# An antibody Fv against a Gemmatimonadota macro domain protein

The surface covered by this antibody Fv lay on a macro domain-containing protein from a Gemmatimonadota bacterium. Much of it consisted of loops, which offered acidic side chains and exposed backbone. Beside them were strands bearing arginines and helices contributing nonpolar side chains.

Target sequence: MIRVRVASLDAVEAEALLRPVNSNLLAVSAAGRAVEVGAGAPVRTRLESMGDLPVGGAVVTPAGELGADFLIHAVVQSSDEPVTQAGIRNALLNGLRRASEWEMRSLALPLLGTGAGNLDPDVAAEIMILVLREHLESHELPDAVTVVVANGYEEEIVLGVLERAAEADEVGRRAAGNGNALGEREGPEGTETRVPGEAGEEGDPGGREEP

Starting design: VH: DVQLQESGPSLVKPSQTLSLTCSVTGDSITNIDGSWIRKFPGNRLEYMGYVDDDGDTYYNPSLKSRISITRDTSKNQYYLDLNSVTTEDTATYYCANRRLIYWGQGTLVTVSA VL: DIVLTQSPATLSVTPGNSVSLSCRASQSVIEALHWYQQKSHESPRLLIKAASFPMSGIPSRFSGSGSGTDFTLSINSVETEDFGMYFCQQSKEDLLTFGGGTKLEIK

In silico complex, binder last:
Amino acid sequence: MIRVRVASLDAVEAEALLRPVNSNLLAVSAAGRAVEVGAGAPVRTRLESMGDLPVGGAVVTPAGELGADFLIHAVVQSSDEPVTQAGIRNALLNGLRRASEWEMRSLALPLLGTGAGNLDPDVAAEIMILVLREHLESHELPDAVTVVVANGYEEEIVLGVLERAAEADEVGRRAAGNGNALGEREGPEGTETRVPGEAGEEGDPGGREEP
Amino acid sequence: DVQLQESGPSLVKPSQTLSLTCSVTGDSITNIDGSWIRKFPGNRLEYMGYVDDDGDTYYNPSLKSRISITRDTSKNQYYLDLNSVTTEDTATYYCANRRLIYWGQGTLVTVSA
Amino acid sequence: DIVLTQSPATLSVTPGNSVSLSCRASQSVIEALHWYQQKSHESPRLLIKAASFPMSGIPSRFSGSGSGTDFTLSINSVETEDFGMYFCQQSKEDLLTFGGGTKLEIK
Repeated sequence: MIRVRVASLDAVEAEALLRPVNSNLLAVSAAGRAVEVGAGAPVRTRLESMGDLPVGGAVVTPAGELGADFLIHAVVQSSDEPVTQAGIRNALLNGLRRASEWEMRSLALPLLGTGAGNLDPDVAAEIMILVLREHLESHELPDAVTVVVANGYEEEIVLGVLERAAEADEVGRRAAGNGNALGEREGPEGTETRVPGEAGEEGDPGGREEP
Repeated sequence: DVQLQESGPSLVKPSQTLSLTCSVTGDSITNIDGSWIRKFPGNRLEYMGYVDDDGDTYYNPSLKSRISITRDTSKNQYYLDLNSVTTEDTATYYCANRRLIYWGQGTLVTVSA
Repeated sequence: DIVLTQSPATLSVTPGNSVSLSCRASQSVIEALHWYQQKSHESPRLLIKAASFPMSGIPSRFSGSGSGTDFTLSINSVETEDFGMYFCQQSKEDLLTFGGGTKLEIK
């Protein structure tokens, strides 16, 4: 399940918090710095001792004084490599691999790669939601993911992306349910004539099914 | 500094509902989740459950038919209701955040006829 | 349920000596294992988070180690203020569980 919450990332009590970092594993945003400061100096000292990681790399530490148990530090940029869509995708993917390896059940994370000169929030949200949904289709954990945003504007962006992703999945399921037919065609809409007598299931119209 | 404090009756009769309040100061409960833990005579600790920022709950399966954890963000309080108590529910009850970093001082509740 | 077994149940020690307390989990909790101290008439106090991370304000004589199923809390040169109960607690599952505790007492 993926949800969105307006909150301060450092205050969230998930099992793990994921934050974006530079290749030297230090903060690249105000939210990430608040997490770093809240975790405390011993965590920062450990990070400094780990050396650099390439863009897309991810590493786990304890969360220190924060409400979470663990931090995942995902590298989104370096001095040689600015924030890119591919970099964000790889960083999140490897962060989720760490979460699965550590069997983390709940994860909270901010929009990755946003800010001055970087990705727009809607671009970042689209990449992240795609990666998160693909991960959750093939992995059991983390089964509770919270995208933490700073305000209602970003919240509406993320909710819109989630809604569009759910609609795309719905189209894919209808196409697969129709056997050979693809879900999209030019010309007459033939994706589906729901015949009440076909199978016992109306394409998820009602009943008591809830996620 | 976040502080939690339990309040409620110290004596409850069997078959009644045990109702406790956790008052939080130093931060808003929109920023922290609330949980309840109890300590039985003999030093056994039992996690009872939590309520999160959306109002979603998790309950210990052994208590699920009897327990309710709620909150009121306007009062900055969490609540525990435990229905149909028996003498085996006699314990010291603590409220805490979800990850058990901040604890209240605890309140002893005795269930006795 | 993940069962945490602490040993010994009681540990008598002369101040100045060092001790180790054991916690064993019935299945792997990786490093999601935490240690608490509880003195008489007080709330539990988190000492060690995530197997080995000492919380702020915890004396340096306390340390934690282990991963998977076998965990140790070490107290180097026990002081009189250290006597009380010690509990381990796992957070790998939503149903948090505690060990039965070790009582540290003066010899």

All structures and binding effects described here were inferred by computation, and none was observed in an experiment. Residues are numbered sequentially along each chain, without a standard antibody scheme. At each step, a script chose replacements and applied them to the best design so far.

## Step 1: light-chain D94R

With light-chain D94R in place, the Fv was predicted to bind far worse than the starting design. The aspartate, in CDR-L3, had formed a salt bridge with target R105. Arginine turned that pairing into one of like charges, a possible cause of the loss, but the variant could not be placed reliably on the target. D94 was retained.

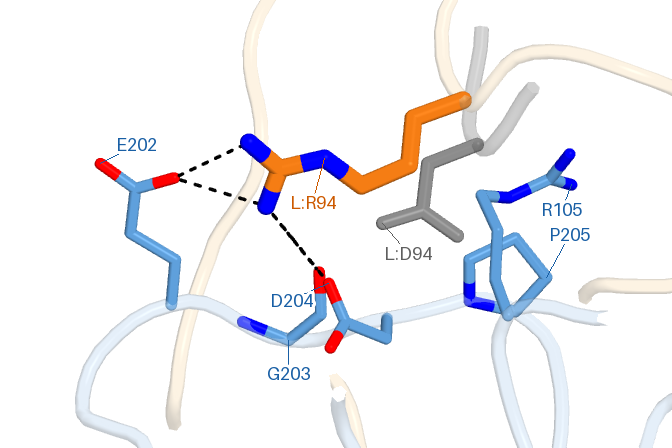
Light-chain D94R beside target R105 and E202 to P205, with the old side chain gray, the new one orange and target residues blue. Each close-up shows one of several predicted models, with close polar atoms joined by dashes; a bond that most other predictions lack is treated as absent in the text.

## Step 2: light-chain P54L

The light-chain P54L variant's predicted affinity rose far above that of the starting design. The CDR-L2 proline had made no consistent contact, and leucine only grazed target E65, too little to explain the gain. Because proline restricts the backbone, its removal may have let the loop settle more comfortably against the target. The replacement was carried forward.

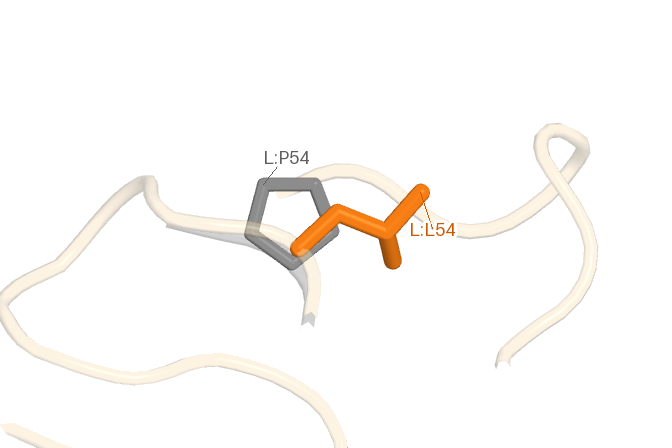
Light-chain P54L, with no target residue near enough to be drawn.

## Step 3: light-chain D94R

Tried on the design carrying L54, light-chain D94R appeared to impair modelled binding severely. Here the aspartate only brushed target R105, while the arginine found no lasting partner and the Fv shifted. A broken salt bridge therefore could not account for both results at this position, and the contacts left the cause unclear. The replacement was discarded.

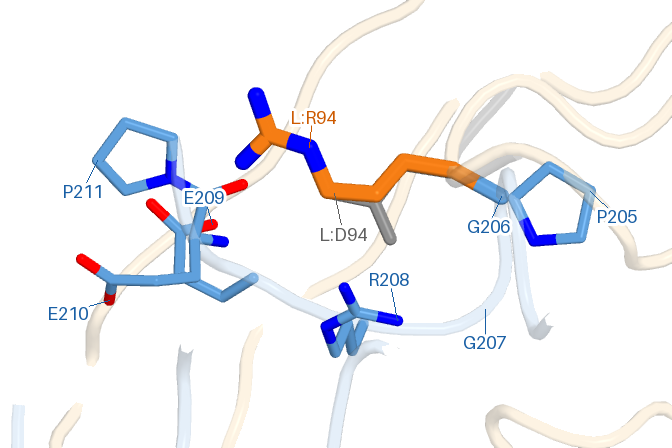
Light-chain D94R with target P205 to P211, the old binder superimposed on the new pose.

## Step 4: heavy-chain D53F

The heavy-chain D53F variant was predicted to bind better than the best design so far. In CDR-H2, the aspartate had formed salt bridges with the target's strand residues R3 and R5. Phenylalanine gave these up and lay against both arginines, whose flat, charged ends make good partners for an aromatic ring.

As the Fv repositioned, heavy-chain D52 and D56 gained salt bridges with target R3, and the backbone of heavy-chain N31 formed a hydrogen bond to target R5. The benefit may have come from adding ring packing while neighbours took over the charge pairing. F53 was kept.

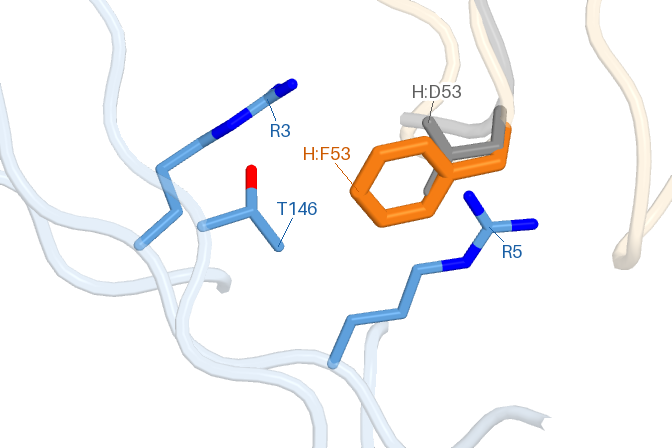
Heavy-chain D53F with target R3, R5 and T146.

## Step 5: light-chain F53K/S56D

With light-chain F53K/S56D in CDR-L2, the Fv was expected to bind far worse. Light-chain F53 had covered target P42, V43, P62 and G64, and S56 had hydrogen-bonded to target E65 through both backbone and side chain. No dependable bound arrangement emerged for the variant. A charge on a nonpolar patch and an acid beside a glutamate were both plausible liabilities, but their effects could not be separated. Neither was kept.

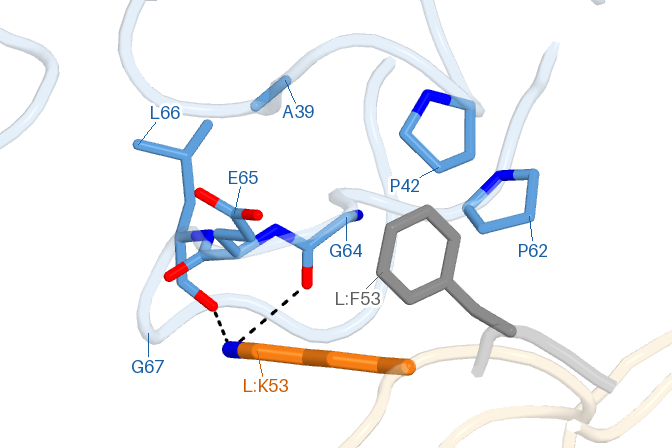
Light-chain F53K with target A39, P42, P62 and G64 to G67.

## Step 6: heavy-chain R99K

The heavy-chain R99K variant's computed affinity sank far below that of the best design so far. This CDR-H3 arginine had rested along target E13, A14 and E15 and formed a salt bridge with D69. Its backbone had hydrogen-bonded to E13, and its side chain to the backbone of A14.

Lysine kept the salt bridge and lay against target E13 and G67, but lost those hydrogen bonds. The Fv also moved, and light-chain S56 lost its side-chain bond to target E65. Positive charge alone seemed an inadequate substitute for arginine's broad, hydrogen-bonding tip, and R99 stayed.

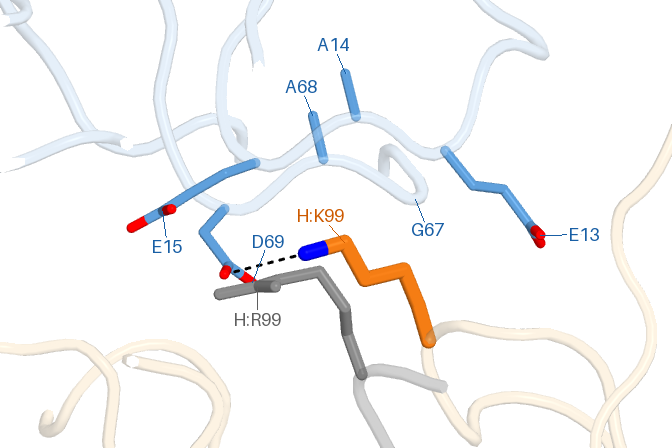
Heavy-chain R99K with target E13 to E15 and G67 to D69.

## Step 7: light-chain S56K

Light-chain S56K appeared to weaken predicted binding greatly. Lysine preserved the backbone hydrogen bond to target E65 but lost the one from the serine hydroxyl, and no salt bridge took its place. In the altered pose, heavy-chain R99 left target A14 and met G67, while light-chain D94 paired with target R105. Either the missing hydroxyl or the disturbance of CDR-H3 may have contributed. Serine was retained.

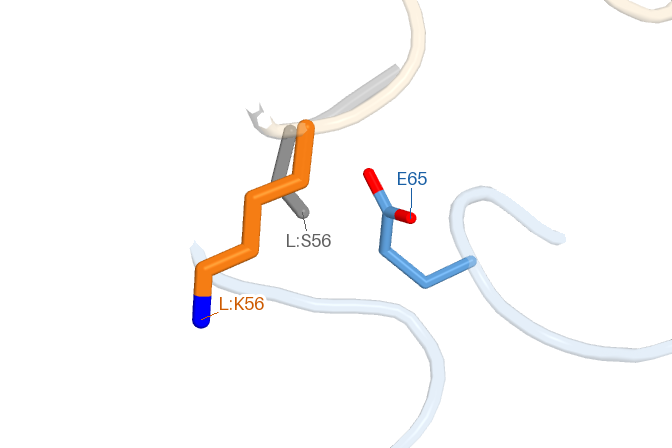
Light-chain S56K beside target E65.

## Step 8: heavy-chain R99I

The heavy-chain R99I variant was modelled as binding far worse. Isoleucine rested only on target G67, giving up arginine's contacts along E13 to E15 and its salt bridge with D69. The Fv shifted, gaining a salt bridge between light-chain D94 and target R105 but losing the side-chain bond from light-chain S56 to target E65. A short, nonpolar side chain seemed poorly suited to spanning these acidic loops, and it was rejected.

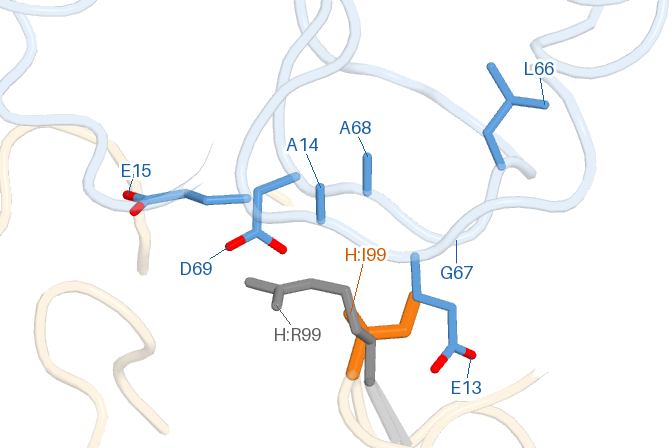
Heavy-chain R99I with target E13 to E15 and L66 to D69.

## Step 9: light-chain F53Y/E93R

With light-chain F53Y/E93R in place, the Fv was predicted to bind better. Tyrosine preserved the ring's packing against target P42, V43, P62 and G64, extended it to E65, and added hydrogen bonds to E65 and the backbone of A39. In CDR-L3, E93 had only skimmed target R105, and arginine now put a like charge near it. The pose changed, and light-chain S56 lost its side-chain bond to target E65.

Tyrosine looked the likelier source of the gain, since it suited a nonpolar patch with a polar rim, but it was not tested alone. Both replacements were carried forward.

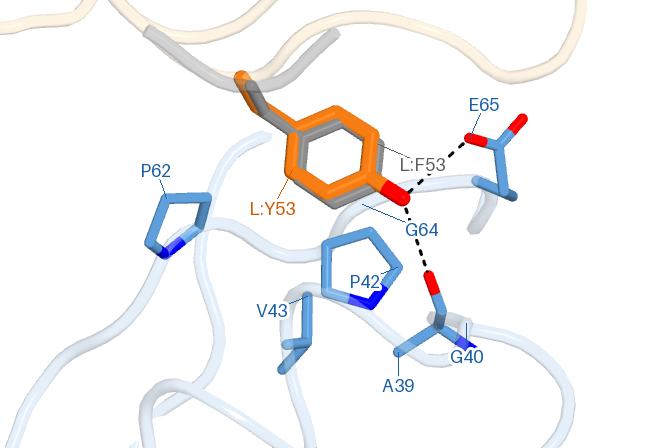
Light-chain F53Y with target A39, G40, P42, V43, P62, G64 and E65.

## Step 10: light-chain S56R

The light-chain S56R variant's predicted affinity stayed about level with that of the best design so far. Arginine kept the backbone hydrogen bond to target E65 and leaned against that residue, while light-chain A50 gained contact with target P62. The serine's side-chain bond, still present when lysine was tried, was already gone, so there may have been less to lose. The replacement was not adopted.

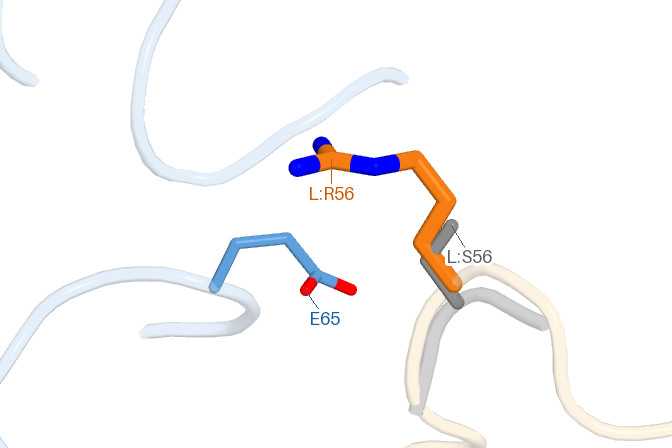
Light-chain S56R beside target E65.

## Step 11: heavy-chain R99Q

Heavy-chain R99Q appeared to impair computed binding. Glutamine touched target G67 and made a hydrogen bond to D69 in place of the salt bridge, but lost the contacts along E13 to E15. A new salt bridge between light-chain D94 and target R105 apparently did not compensate. Like lysine and isoleucine, glutamine failed to reproduce arginine's hold on both target loops, and R99 remained.

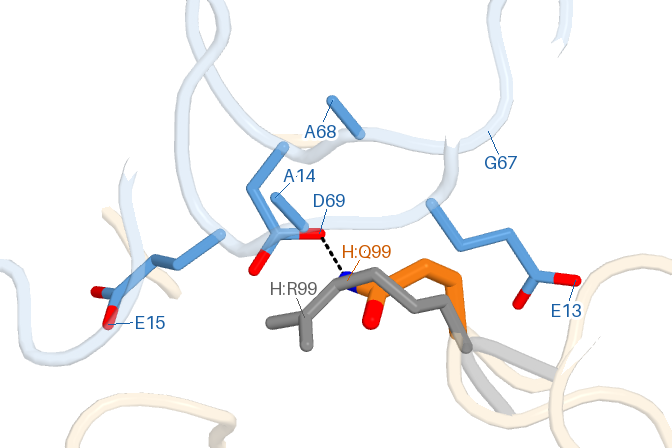
Heavy-chain R99Q with target E13 to E15 and G67 to D69.

## Step 12: light-chain A32S

The light-chain A32S variant was expected to bind about as well as the best design so far. The CDR-L1 alanine had sat against target F70, whereas serine, in a shifted pose, made only glancing contact with F70 and E15. The position seemed to tolerate a small polar group without profiting from it. Alanine was kept.

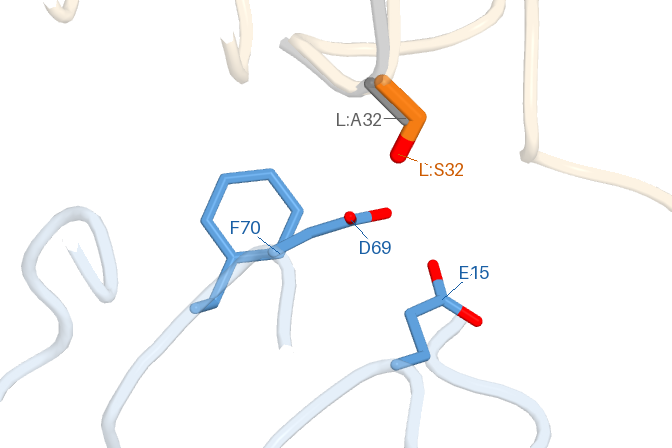
Light-chain A32S with target E15, D69 and F70.

## Step 13: light-chain K49Q/K92W

With light-chain K49Q/K92W, predicted binding was far weaker. The framework residue K49 had hydrogen-bonded to the backbone of target G64, L66 and A68. K92, in CDR-L3, had formed a salt bridge with target E15 and a hydrogen bond to the backbone of W102. The variant's placement was too uncertain for new contacts to be assigned. Removing these positive charges from a largely acidic surface may have been costly, as may tryptophan's bulk, but neither replacement could be blamed alone. Both were dropped.

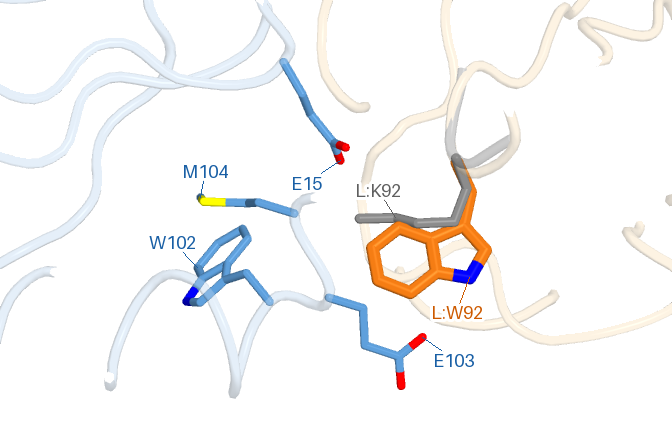
Light-chain K92W, superimposed on the earlier design's pose, with target E15, W102, E103 and M104.

## Step 14: heavy-chain Y58W/light-chain K49H

The computed affinity of the heavy-chain Y58W/light-chain K49H variant fell below that of the best design so far. Neither aromatic residue at heavy-chain position 58, in CDR-H2, engaged the target consistently. Histidine retained lysine's hydrogen bonds to the backbone of target G64 and A68 but missed L66.

As the Fv moved, light-chain S56 regained its side-chain bond to target E65. However, heavy-chain D33 lost its backbone bond to target E13, heavy-chain I101 left target G67, and light-chain A50 left target F70. These changes suggested that histidine fitted the loop less well than a flexible, charged lysine, although an effect of Y58W could not be excluded. The pair was set aside.

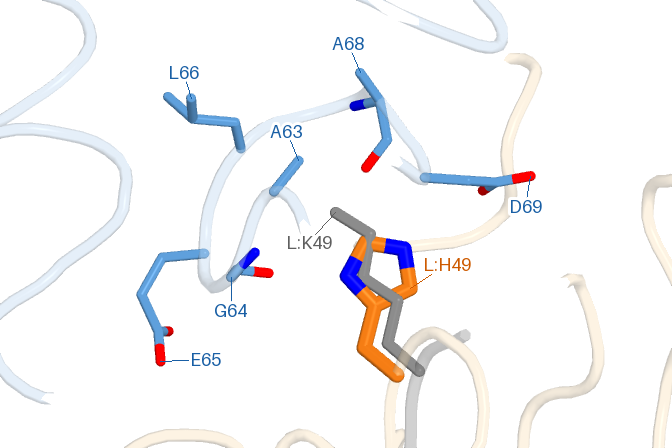
Light-chain K49H with target A63 to L66, A68 and D69.

## Step 15: heavy-chain D56E

Heavy-chain D56E appeared to have essentially no effect on predicted binding. The CDR-H2 aspartate had formed a salt bridge with target R3, which the longer glutamate hardly contacted. Heavy-chain D52 and D54 also paired with R3, perhaps making this bridge dispensable. D56 stayed.

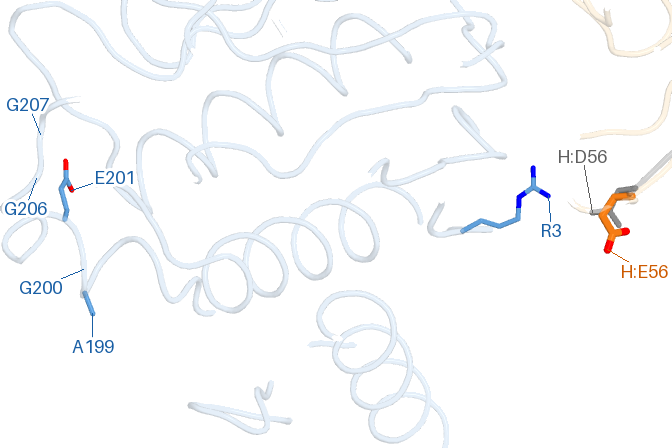
Heavy-chain D56E with target R3, A199 to E201, G206 and G207.

## Step 16: light-chain R93G

The light-chain R93G variant was modelled as binding about equally well. Glycine removed the like charge near target R105 and made no regular contact itself, while a change in pose let light-chain D94 form a salt bridge with R105. The arginine thus seemed unnecessary, which supported tyrosine as the useful part of step 9. Glycine offered no clear advantage and was not carried forward.

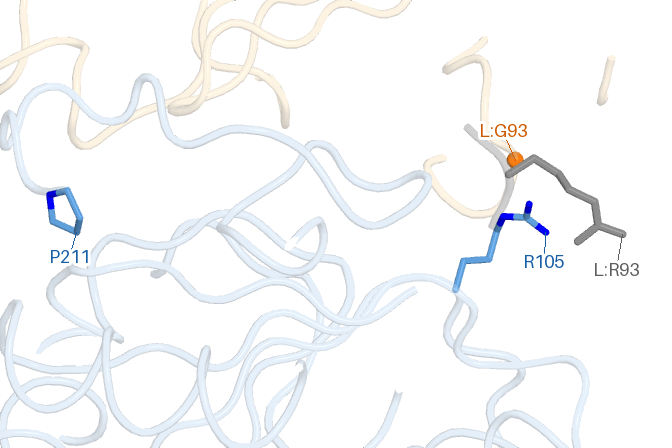
Light-chain R93G with target R105 and P211.

## Step 17: heavy-chain Y59K

With heavy-chain Y59K in place, the Fv was predicted to bind much as before. Neither side chain at this CDR-H2 position kept contact with the target, which was consistent with the neutral result. Heavy-chain R99 lost its packing against target A14, suggesting that this contact alone was not decisive. Tyrosine was retained.

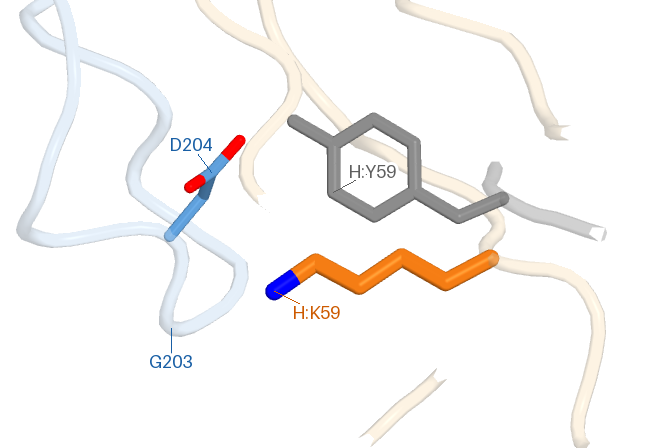
Heavy-chain Y59K with target G203 and D204.

## The resulting design and the target's preferences

The best design overall came from step 9 and carried heavy-chain D53F with light-chain F53Y/P54L/E93R. It was predicted to bind far better than the starting design, and its interface was modelled with confidence.

Final design: VH: DVQLQESGPSLVKPSQTLSLTCSVTGDSITNIDGSWIRKFPGNRLEYMGYVDFDGDTYYNPSLKSRISITRDTSKNQYYLDLNSVTTEDTATYYCANRRLIYWGQGTLVTVSA VL: DIVLTQSPATLSVTPGNSVSLSCRASQSVIEALHWYQQKSHESPRLLIKAASYLMSGIPSRFSGSGSGTDFTLSINSVETEDFGMYFCQQSKRDLLTFGGGTKLEIK

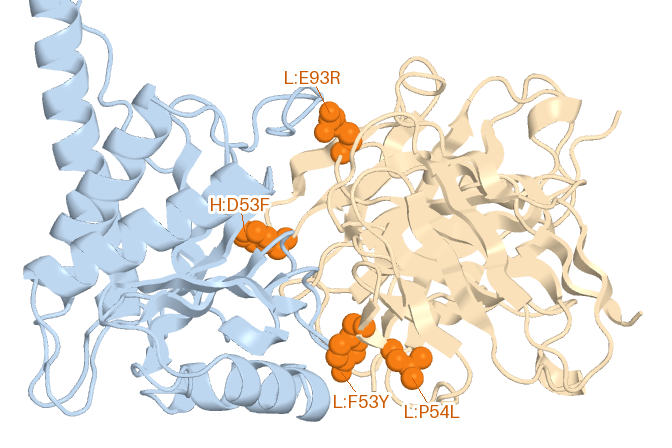
The whole final complex, with the target pale blue, the binder pale orange and the side chains that differ from the start shown as orange spheres.

The predictions favored arginine at heavy-chain position 99, linking target E13 to E15 with D69. They also favored phenylalanine at heavy-chain position 53 against target R3 and R5, with nearby aspartates supplying salt bridges to R3. Leucine was strongly preferred to proline at light-chain position 54, despite making little direct contact.

On the less certain evidence of paired replacements, the predictions favored an aromatic ring, preferably tyrosine, at light-chain position 53 over target P42, V43 and P62. The same kind of evidence supported lysine at light-chain position 49, bonding to the backbone of the target loop from G64 to A68, and at light-chain position 92, beside target E15.

The changes to avoid, by these predictions, were lysine, isoleucine or glutamine at heavy-chain position 99, arginine at light-chain position 94, and lysine at light-chain position 56, at least while the serine hydroxyl there engaged target E65. Across this surface, complementary charge seemed to help most when the side chain also had the shape and hydrogen-bonding groups to fit the target's loops.